Student: Which surface of the target does this binder cover? The target is an acyl carrier protein from Flavobacteriaceae, and the binder is a nanobody. These are the two chains we start from.

Target: MDYIKKTIKDFFYEFIEDIELGDEEDYFESGIVNSLFAMQLVLFIEKTFKLQLTGEDLDIKKMNTINAVVELVNKKLEKVGQE

Starting design: DVQLVESGGGLVQPGGSLRLSCAASESIKDILFMAWYRQGPGEQRELVAVIPIDGDTKYADSVKGRFTISRDNAKNMVYLLMSNLRPEDTAVYYCNRINSEPWGQGTQVTVSS

The predicted pose of the binder on its target:
């Protein structure tokens, strides 16, 4: 399992005990996760990966599944490397 | 980029009320966090209120109980209802996405006796 994906999944399972979440499952639509958790996730990502998420990143379609979040983080890390 | 236009400011007496409006050029329904900020004379811009996509609003301590943020996704509008206004609420008010630039022109609110 990719380090980024594992790190993100570990964060999710700290908050959603006893529920298995698929990597493509829309966790806002299912009601498993709310926007307050989304703010905590944003802060976790910024601190853990040393990134800054902008208003364009804070979109439900970019943060509604585990795979979407992983893709977002990968894209932001590529931009940091490019300067 | 979403263009945001603030309106509804004006001159009001202490204890009065105003409703500010923020019109967005594009759909806001997928934006996780919309917010109002303000910048008083000689001060830095400060966060006043946040409305997440699910509506669980948060406020700065200085405005709690007096201000109400709301959003109408169908109309692409964000509102700030301000009541019991005080002279220290005098500022240019801006709406924006959280962690976003650029800023609009804002709308001036002046609370004066």
């Amino acid at each position: 399992m990719d380090y980024i994906k594992k790190t993100i999944k570990d964060f999710f399972y700290e908050f959603i005990e006893d529920i298995e979440l698929g990597d493509e499952e829309d966790y806002f639509e299912s009601g498993i996760v709310n926007s307050l958790f989304a703010m905590q996730l944003v802060l976790f990502i910024e601190k853990t990966f040393k990134l800054q998420l902008t208003g364009e990143d804070l979109d439900i379609k970019k943060m509604n599944t585990i795979n979407a979040v992983v893709e977002l983080v990968n894209k932001k890390l590529e931009k940091v490397g490019q300067e | 980029d979403v263009q945001l236009v603030e309106s509804g400011g004006g001159l009001v007496q202490p204890g009065g009320s105003l409703r500010l409006s923020c019109a967005a050029s594009e759909s806001i329904k997928d934006i996780l966090f919309m917010a109002w900020y303000r910048q008083g004379p000689g001060e830095q811009r400060e966060l006043v209120a946040v409305i997440p996509i699910d509506g669980d609003t948060k406020y700065a301590d200085s405005v709690k109980g007096r201000f109400t943020i709301s959003r109408d996704n169908a109309k692409n509008m964000v509102y700030l209802l301000m009541s019991n206004l005080r002279p220290e609420d005098t500022a240019v008010y801006y709406c924006n996405r959280i962690n976003s630039e650029p800023w609009g022109q804002g709308t001036q609110v002046t609370v004066s006796s």

Tutor: In the model, the nanobody covers a mostly greasy patch of the target. Helical residues Ser35, Leu36, Ala38, Met39 and Ile60 contribute to it, as do loop residues Leu53, Thr54, Leu58 and Met63. Acidic Glu56 and Asp59 sit at its edges. Proteins of this family carry growing fatty acyl chains during lipid synthesis. On the binder, all three CDRs take part, and numbering simply runs along each chain rather than following an antibody scheme. The structures are modelled, and every effect on binding we discuss comes from a computed score of the interface, not from an experiment.

Student: Then let's start in CDR3. I need a binder at least as good as the working design, which for now is the starting one. Does the I98N variant clear that bar?

Tutor: No, it is predicted to fall far short. In the working design, the binder's Ile98 rests against the target's Leu58. With asparagine there, the model offers no placement it can trust. A likely reason is polarity: asparagine is a poor partner for a greasy leucine. The starting design stays in place.

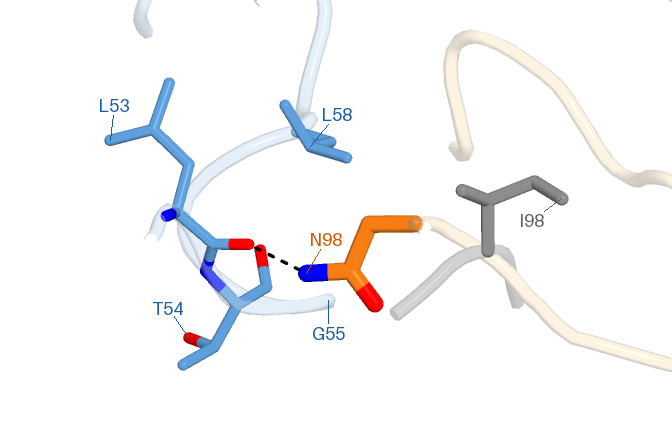
Close-up of I98N, with the old side chain in gray, the new one in orange, and target residues Leu53, Thr54, Gly55 and Leu58 in blue. These views use one predicted model apiece and draw its polar contacts as dashes; some don't hold up in repeat predictions, and the text doesn't count them.

Student: Can you tell me, please, whether binding to the target gets worse or better with the D54N variant, in CDR2?

Tutor: Much worse, most likely, going by the prediction. The binder's Asp54 hydrogen-bonds to the target's Ser35, both to its side chain and to its backbone. Asparagine is nearly the same size but carries no charge, and the complex is no longer modelled reliably. That suggests the negative charge matters here. The substitution is dropped.

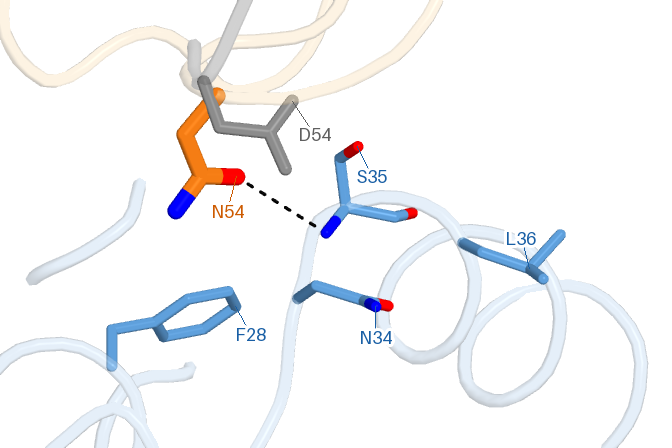
Close-up of D54N, with target residues Phe28, Asn34, Ser35 and Leu36 drawn.

Student: Now a pair in CDR1. In which direction does D30R/I31T push binding?

Tutor: Nowhere, by the prediction; it stays about level. The binder's Asp30 sits near the target's Asp59, and like charges repel. Arg30 instead forms a salt bridge with Asp59 and keeps the backbone pairing with Ile60, while residue 31 makes only slight contact with Leu58 either way. Elsewhere, Asn99 loses its contact with Thr54 and its backbone pairing with Gly55, which may offset the gain. The pair isn't carried forward.

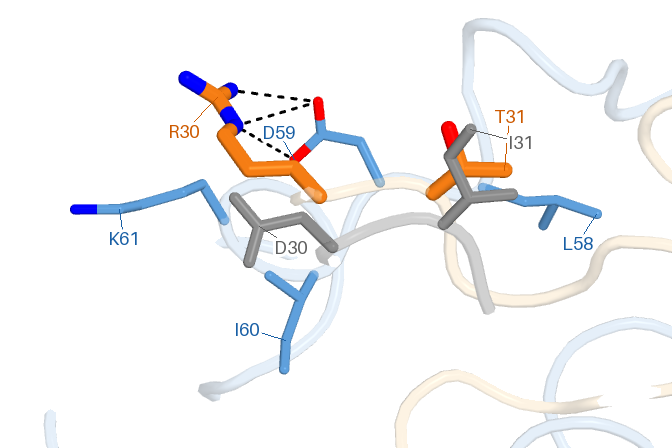
Close-up of D30R/I31T, with target residues Leu58, Asp59, Ile60 and Lys61 drawn.

Student: What if D30R comes with a CDR2 change instead? I need a binder at least as good as the working design. Does the D30R/P52G variant clear that bar?

Tutor: Yes, and it is predicted to surpass it plainly. Arg30 makes the same salt bridge with the target's Asp59 as in the previous trial. Position 52 only grazes Ser35, whether it holds proline or glycine. Since D30R with a different partner came out level, P52G may be contributing, but neither substitution was tried alone, so the credit can't be divided. Both are carried forward, and the working design now has Arg30 and Gly52.

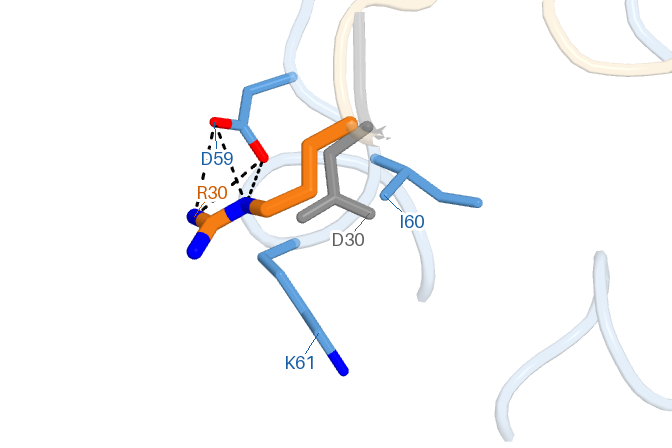
Close-up of D30R, from the D30R/P52G variant, with target residues Asp59, Ile60 and Lys61 drawn.

Student: Can you tell me, please, whether binding gets worse or better with the F33I variant, back in CDR1?

Tutor: Worse, most likely, according to the prediction. The binder's Phe33 lies against Ser35, Ala38 and Met39 of the target. Isoleucine still reaches Met39 and picks up Leu36, but gives up Ser35 and Ala38. It is smaller and not aromatic, so it probably fills this greasy area less well. Phe33 stays.

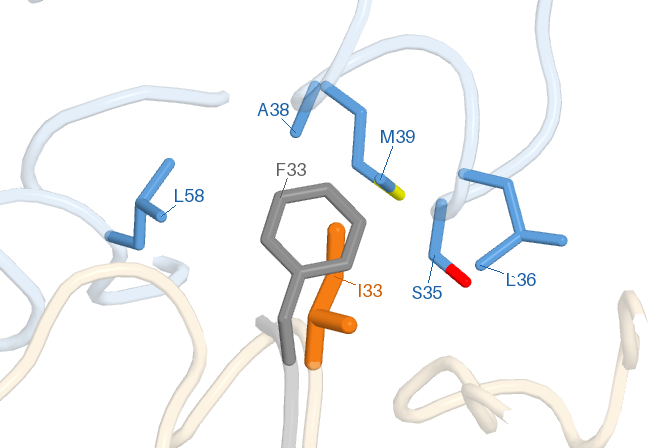
Close-up of F33I, with target residues Ser35, Leu36, Ala38, Met39 and Leu58 drawn.

Student: In which direction does G52E/I53E, two neighbours in CDR2, push binding?

Tutor: Sharply downward, in the prediction. Gly52 only brushes the target's Ser35, while Ile53 packs against Ile60. With two glutamates, the model finds no dependable arrangement. A charge facing greasy Ile60 is a plausible problem, but the substitutions came together, so the blame can't be assigned. The working design is unchanged.

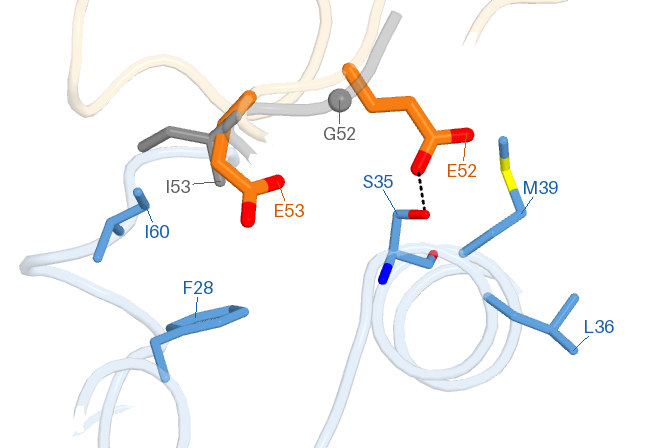
Close-up of G52E/I53E, with target residues Phe28, Ser35, Leu36, Met39 and Ile60 drawn.

Student: I need a binder at least as good as the working design. Does the L32W variant, in CDR1, clear that bar?

Tutor: No, it is predicted to fall far short. The binder's Leu32 nestles among Phe28, Leu58, Asp59, Ile60 and Met63 of the target, and its backbone pairs with Leu58. Tryptophan is greasy too, but much larger, and no convincing pose comes back. Probably there isn't room for it. Leu32 is kept.

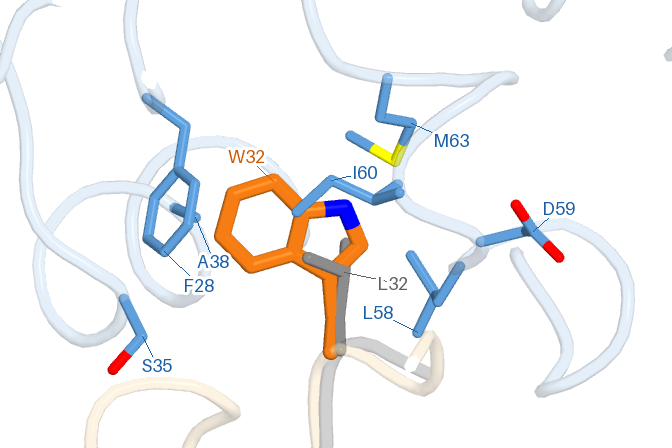
Close-up of L32W, with target residues Phe28, Ser35, Ala38, Leu58, Asp59, Ile60 and Met63 drawn.

Student: Can you tell me, please, whether binding gets worse or better with the I53L variant?

Tutor: Worse, most likely, as the model sees it. Leu53 still packs on the target's Ile60, just as the binder's Ile53 does, and the two side chains match in size and greasiness, so the local contact doesn't explain the drop. Further off, Asn99 loses Thr54 and its backbone pairing with Gly55, which may be part of it. Ile53 remains.

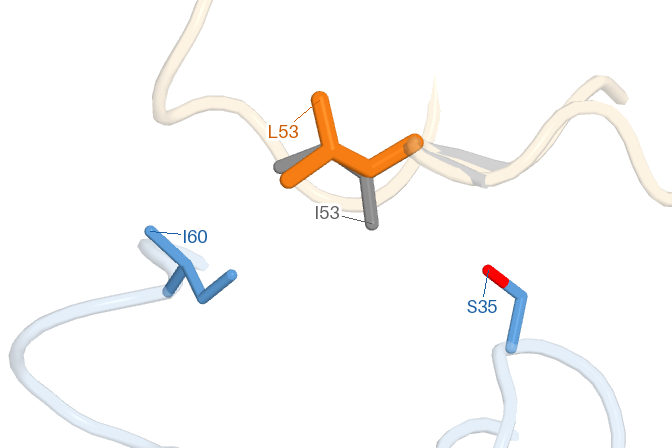
Close-up of I53L, with target residues Ser35 and Ile60 drawn.

Student: Back to position 32, then. In which direction does L32D push binding?

Tutor: Steeply downward, by the prediction. Leu32 has mostly greasy neighbours on the target, including Phe28, Leu58 and Met63. Aspartate is charged, which likely suits them badly, and the model can't settle on a binding pose. The substitution is set aside.

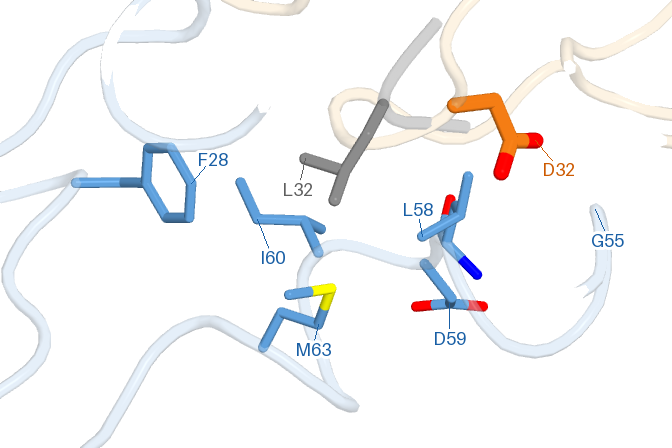
Close-up of L32D, the variant laid onto the earlier design's pose, with target residues Phe28, Gly55, Leu58, Asp59, Ile60 and Met63 drawn.

Student: And a smaller side chain in CDR3? I need a binder at least as good as the working design. Does the I98A variant clear that bar?

Tutor: No, it is predicted to fall short, though less severely than I98N did. Alanine leaves only a light touch on the target's Leu58, where Ile98 packs properly, probably because it is too small. Asn99 also loses its contacts with Leu53, Thr54 and Gly55. New hydrogen bonds from Arg97 and Ser100 to the backbone of Gly55 don't make up for this in the prediction. Ile98 stays.

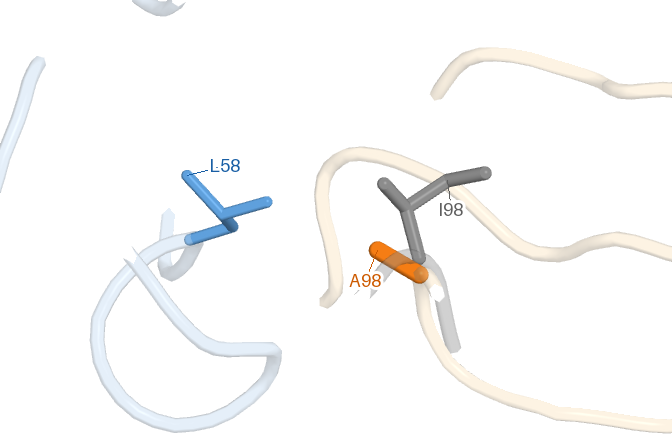
Close-up of I98A, with target residue Leu58 drawn.

Student: Can you tell me, please, whether binding gets worse or better with the G52S variant?

Tutor: Much worse, most likely, in the prediction. That is surprising, because serine is small and Gly52 only skims the target's Ser35. The variant yields no trustworthy pose, and the contacts don't say why. Gly52 stays.

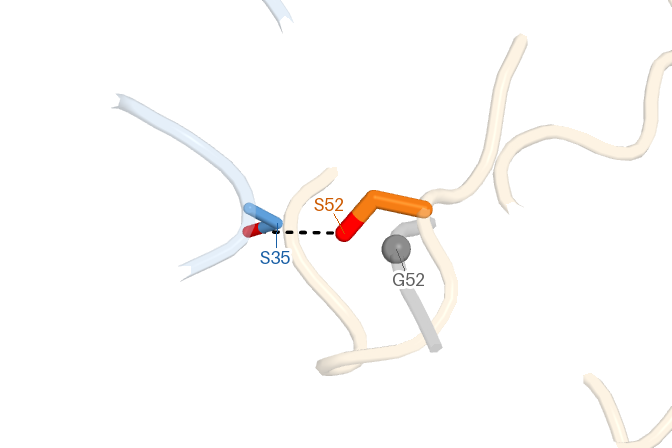
Close-up of G52S, with target residue Ser35 drawn.

Student: Perhaps a greasy residue there instead. In which direction does G52V push binding?

Tutor: Strongly downward, again by prediction. As with serine, the model has no confidence in where the binder sits. Bulk alone is a shaky explanation, since the starting design held proline here and was still modelled in place. The contacts leave this one open, and the working design keeps its glycine.

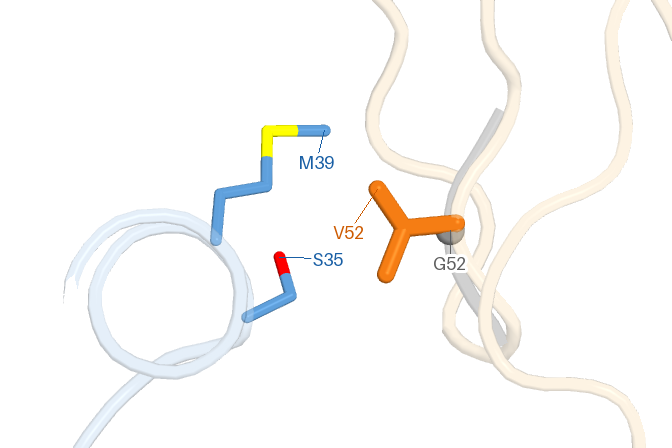
Close-up of G52V, with target residues Ser35 and Met39 drawn.

Student: I need a binder at least as good as the working design. Does the F33K variant clear that bar?

Tutor: No, it is predicted to fall far short. Phe33 packs against Ser35, Ala38 and Met39 on the target. Lysine brings a positive charge to a largely greasy spot, which is the likely trouble, and the modelled complex loses its definition. Phe33 is retained.

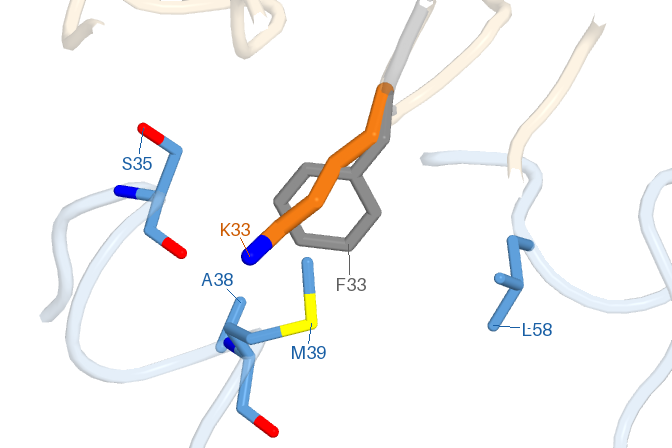
Close-up of F33K, the variant laid onto the earlier design's pose, with target residues Ser35, Ala38, Met39 and Leu58 drawn.

Student: Can you tell me, please, whether binding gets worse or better with the L32K variant?

Tutor: Much worse, most likely, from the prediction. Although the target's Asp59 is close to Leu32, so are Phe28, Leu58, Ile60 and Met63. A positive charge probably fits poorly among so many greasy neighbours, and once more no pose holds up. Leu32 stays.

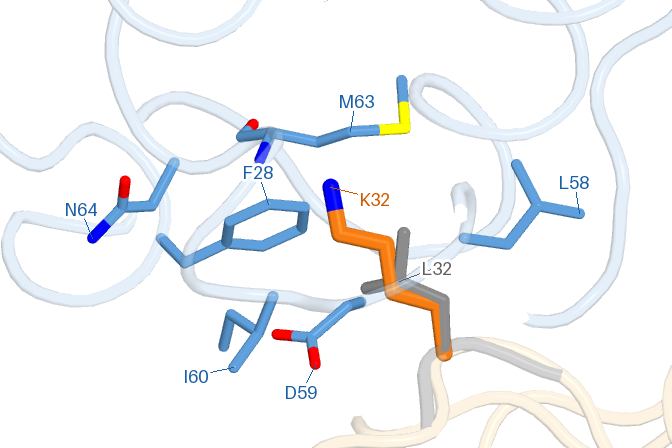
Close-up of L32K, the variant laid onto the earlier design's pose, with target residues Phe28, Leu58, Asp59, Ile60, Met63 and Asn64 drawn.

Student: Let's put a lysine in CDR2. In which direction does D56K push binding?

Tutor: Upward, and plainly so, in the prediction. The binder's Asp56 packs only on the target's Leu36. Lys56 keeps that contact and adds Asn34, probably because its side chain is longer. This substitution was made alone, so the predicted gain belongs to it. The working design now carries Arg30, Gly52 and Lys56.

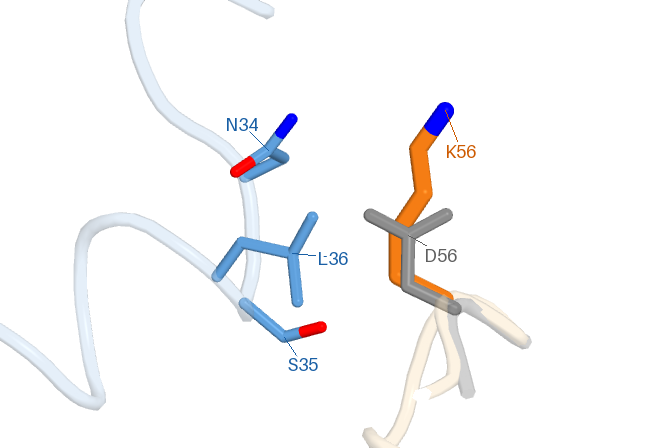
Close-up of D56K, with target residues Asn34, Ser35 and Leu36 drawn.

Student: I need a binder at least as good as the working design. Does the I53T variant clear that bar?

Tutor: No, it is predicted to fall short. Ile53 packs on the target's Ile60, while threonine only grazes Ile60 and Ser35. Being smaller and more polar, threonine likely offers Ile60 less greasy surface. Ile53 stays.

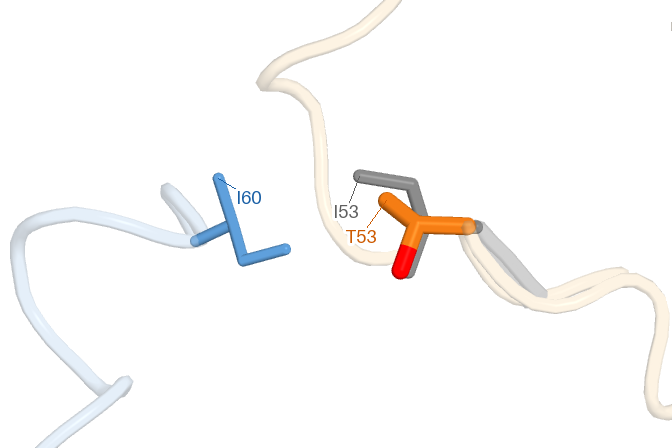
Close-up of I53T, with target residue Ile60 drawn.

Student: Can you tell me, please, whether binding gets worse or better with the R30N variant?

Tutor: Most likely neither; the prediction is about level. Asn30 gives up the salt bridge with the target's Asp59 and the packing on Asp59 and Lys61. It keeps Ile60, through both packing and backbone pairing. Perhaps the charged contact at this edge adds little. Arg30 stays in the working design.

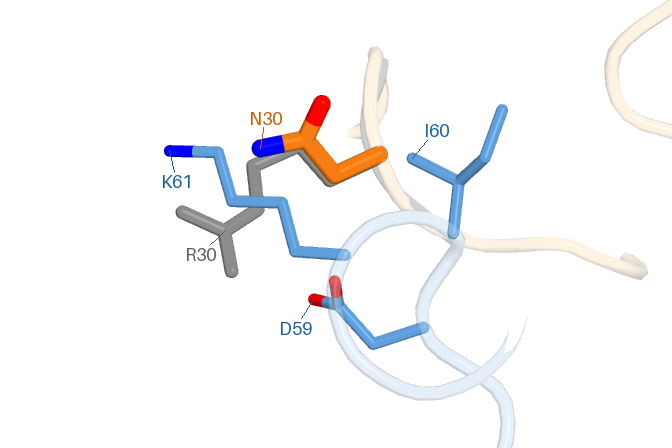
Close-up of R30N, with target residues Asp59, Ile60 and Lys61 drawn.

Student: In which direction does S100G, in CDR3, push binding?

Tutor: Upward, plainly, by the prediction. The contacts don't show why: serine and glycine both just touch the target's Gly55, and Asn99 even loses a hydrogen bond to Glu46. Still, the substitution was made alone, so the predicted gain is its own. Gly100 joins Arg30, Gly52 and Lys56 in the working design.

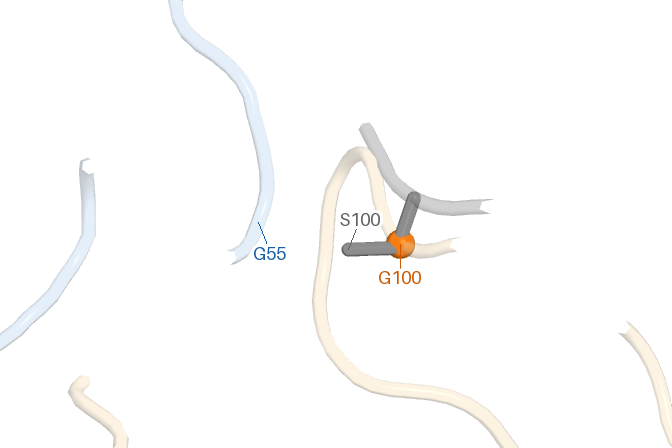
Close-up of S100G, with target residue Gly55 drawn.

Student: I need a binder at least as good as the working design. Does the V50L variant, in CDR2, clear that bar?

Tutor: Yes, it roughly matches it, in the prediction. Valine and leucine are both greasy, and each touches the target's Met39 only lightly. Ile98 gains packing on Met39, with no clear predicted benefit. Val50 is kept.

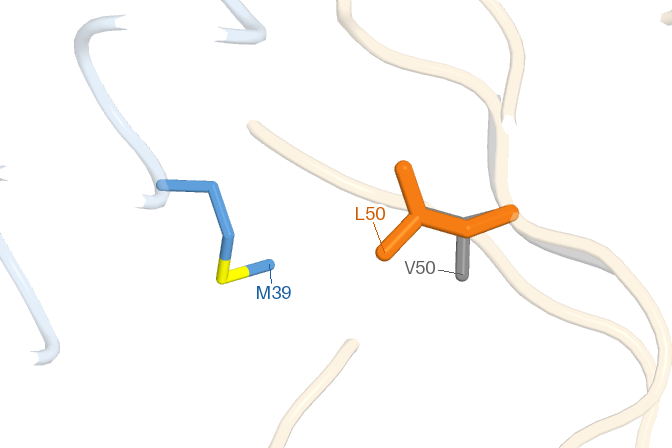
Close-up of V50L, with target residue Met39 drawn.

Student: So which design comes out on top, and what is its sequence?

Tutor: The best is the starting nanobody with D30R/P52G/D56K/S100G, predicted to bind far better than the start.

Final design: DVQLVESGGGLVQPGGSLRLSCAASESIKRILFMAWYRQGPGEQRELVAVIGIDGKTKYADSVKGRFTISRDNAKNMVYLLMSNLRPEDTAVYYCNRINGEPWGQGTQVTVSS

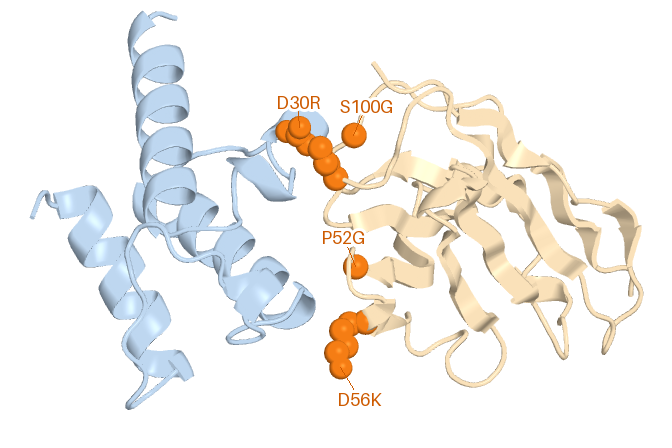
The whole final complex, with the target pale blue, the binder pale orange, and the side chains that differ from the start shown as orange spheres.

Student: What does this target want from a binder, then?

Tutor: Above all, the predictions favor greasy side chains of the right size at the centre. Leu32 sits among Phe28, Leu58, Ile60 and Met63 of the target, and both charged replacements and oversized tryptophan lose the modelled pose. Phe33 does best as a large aromatic against Ala38 and Met39: isoleucine weakens predicted binding, and lysine does far more harm. Ile98 needs greasy bulk against Leu58, since alanine is too little and asparagine far worse. Ile53, facing Ile60, is favored over both leucine and threonine, though leucine's shortfall isn't well explained.

Student: And the polar positions?

Tutor: Asp54 should keep its negative charge beside the target's Ser35; even asparagine is predicted to fail. At position 56, lysine is favored over aspartate, reaching both Asn34 and Leu36. Position 30 looks more forgiving, with arginine and asparagine about level. Arginine's advantage over the original aspartate remains unproven, because that change was only tried alongside others.

Student: What about the glycines?

Tutor: Gly100 is predicted to beat serine, for reasons the contacts don't reveal. Gly52 is best left alone: serine and valine each cost the pose, and glutamate failed too, though alongside I53E. Its edge over the original proline is less certain, because it arrived with D30R. So the predictions favor keeping the greasy core and Asp54 intact, avoiding charge or misfit bulk in that core, and looking for gains around its edges.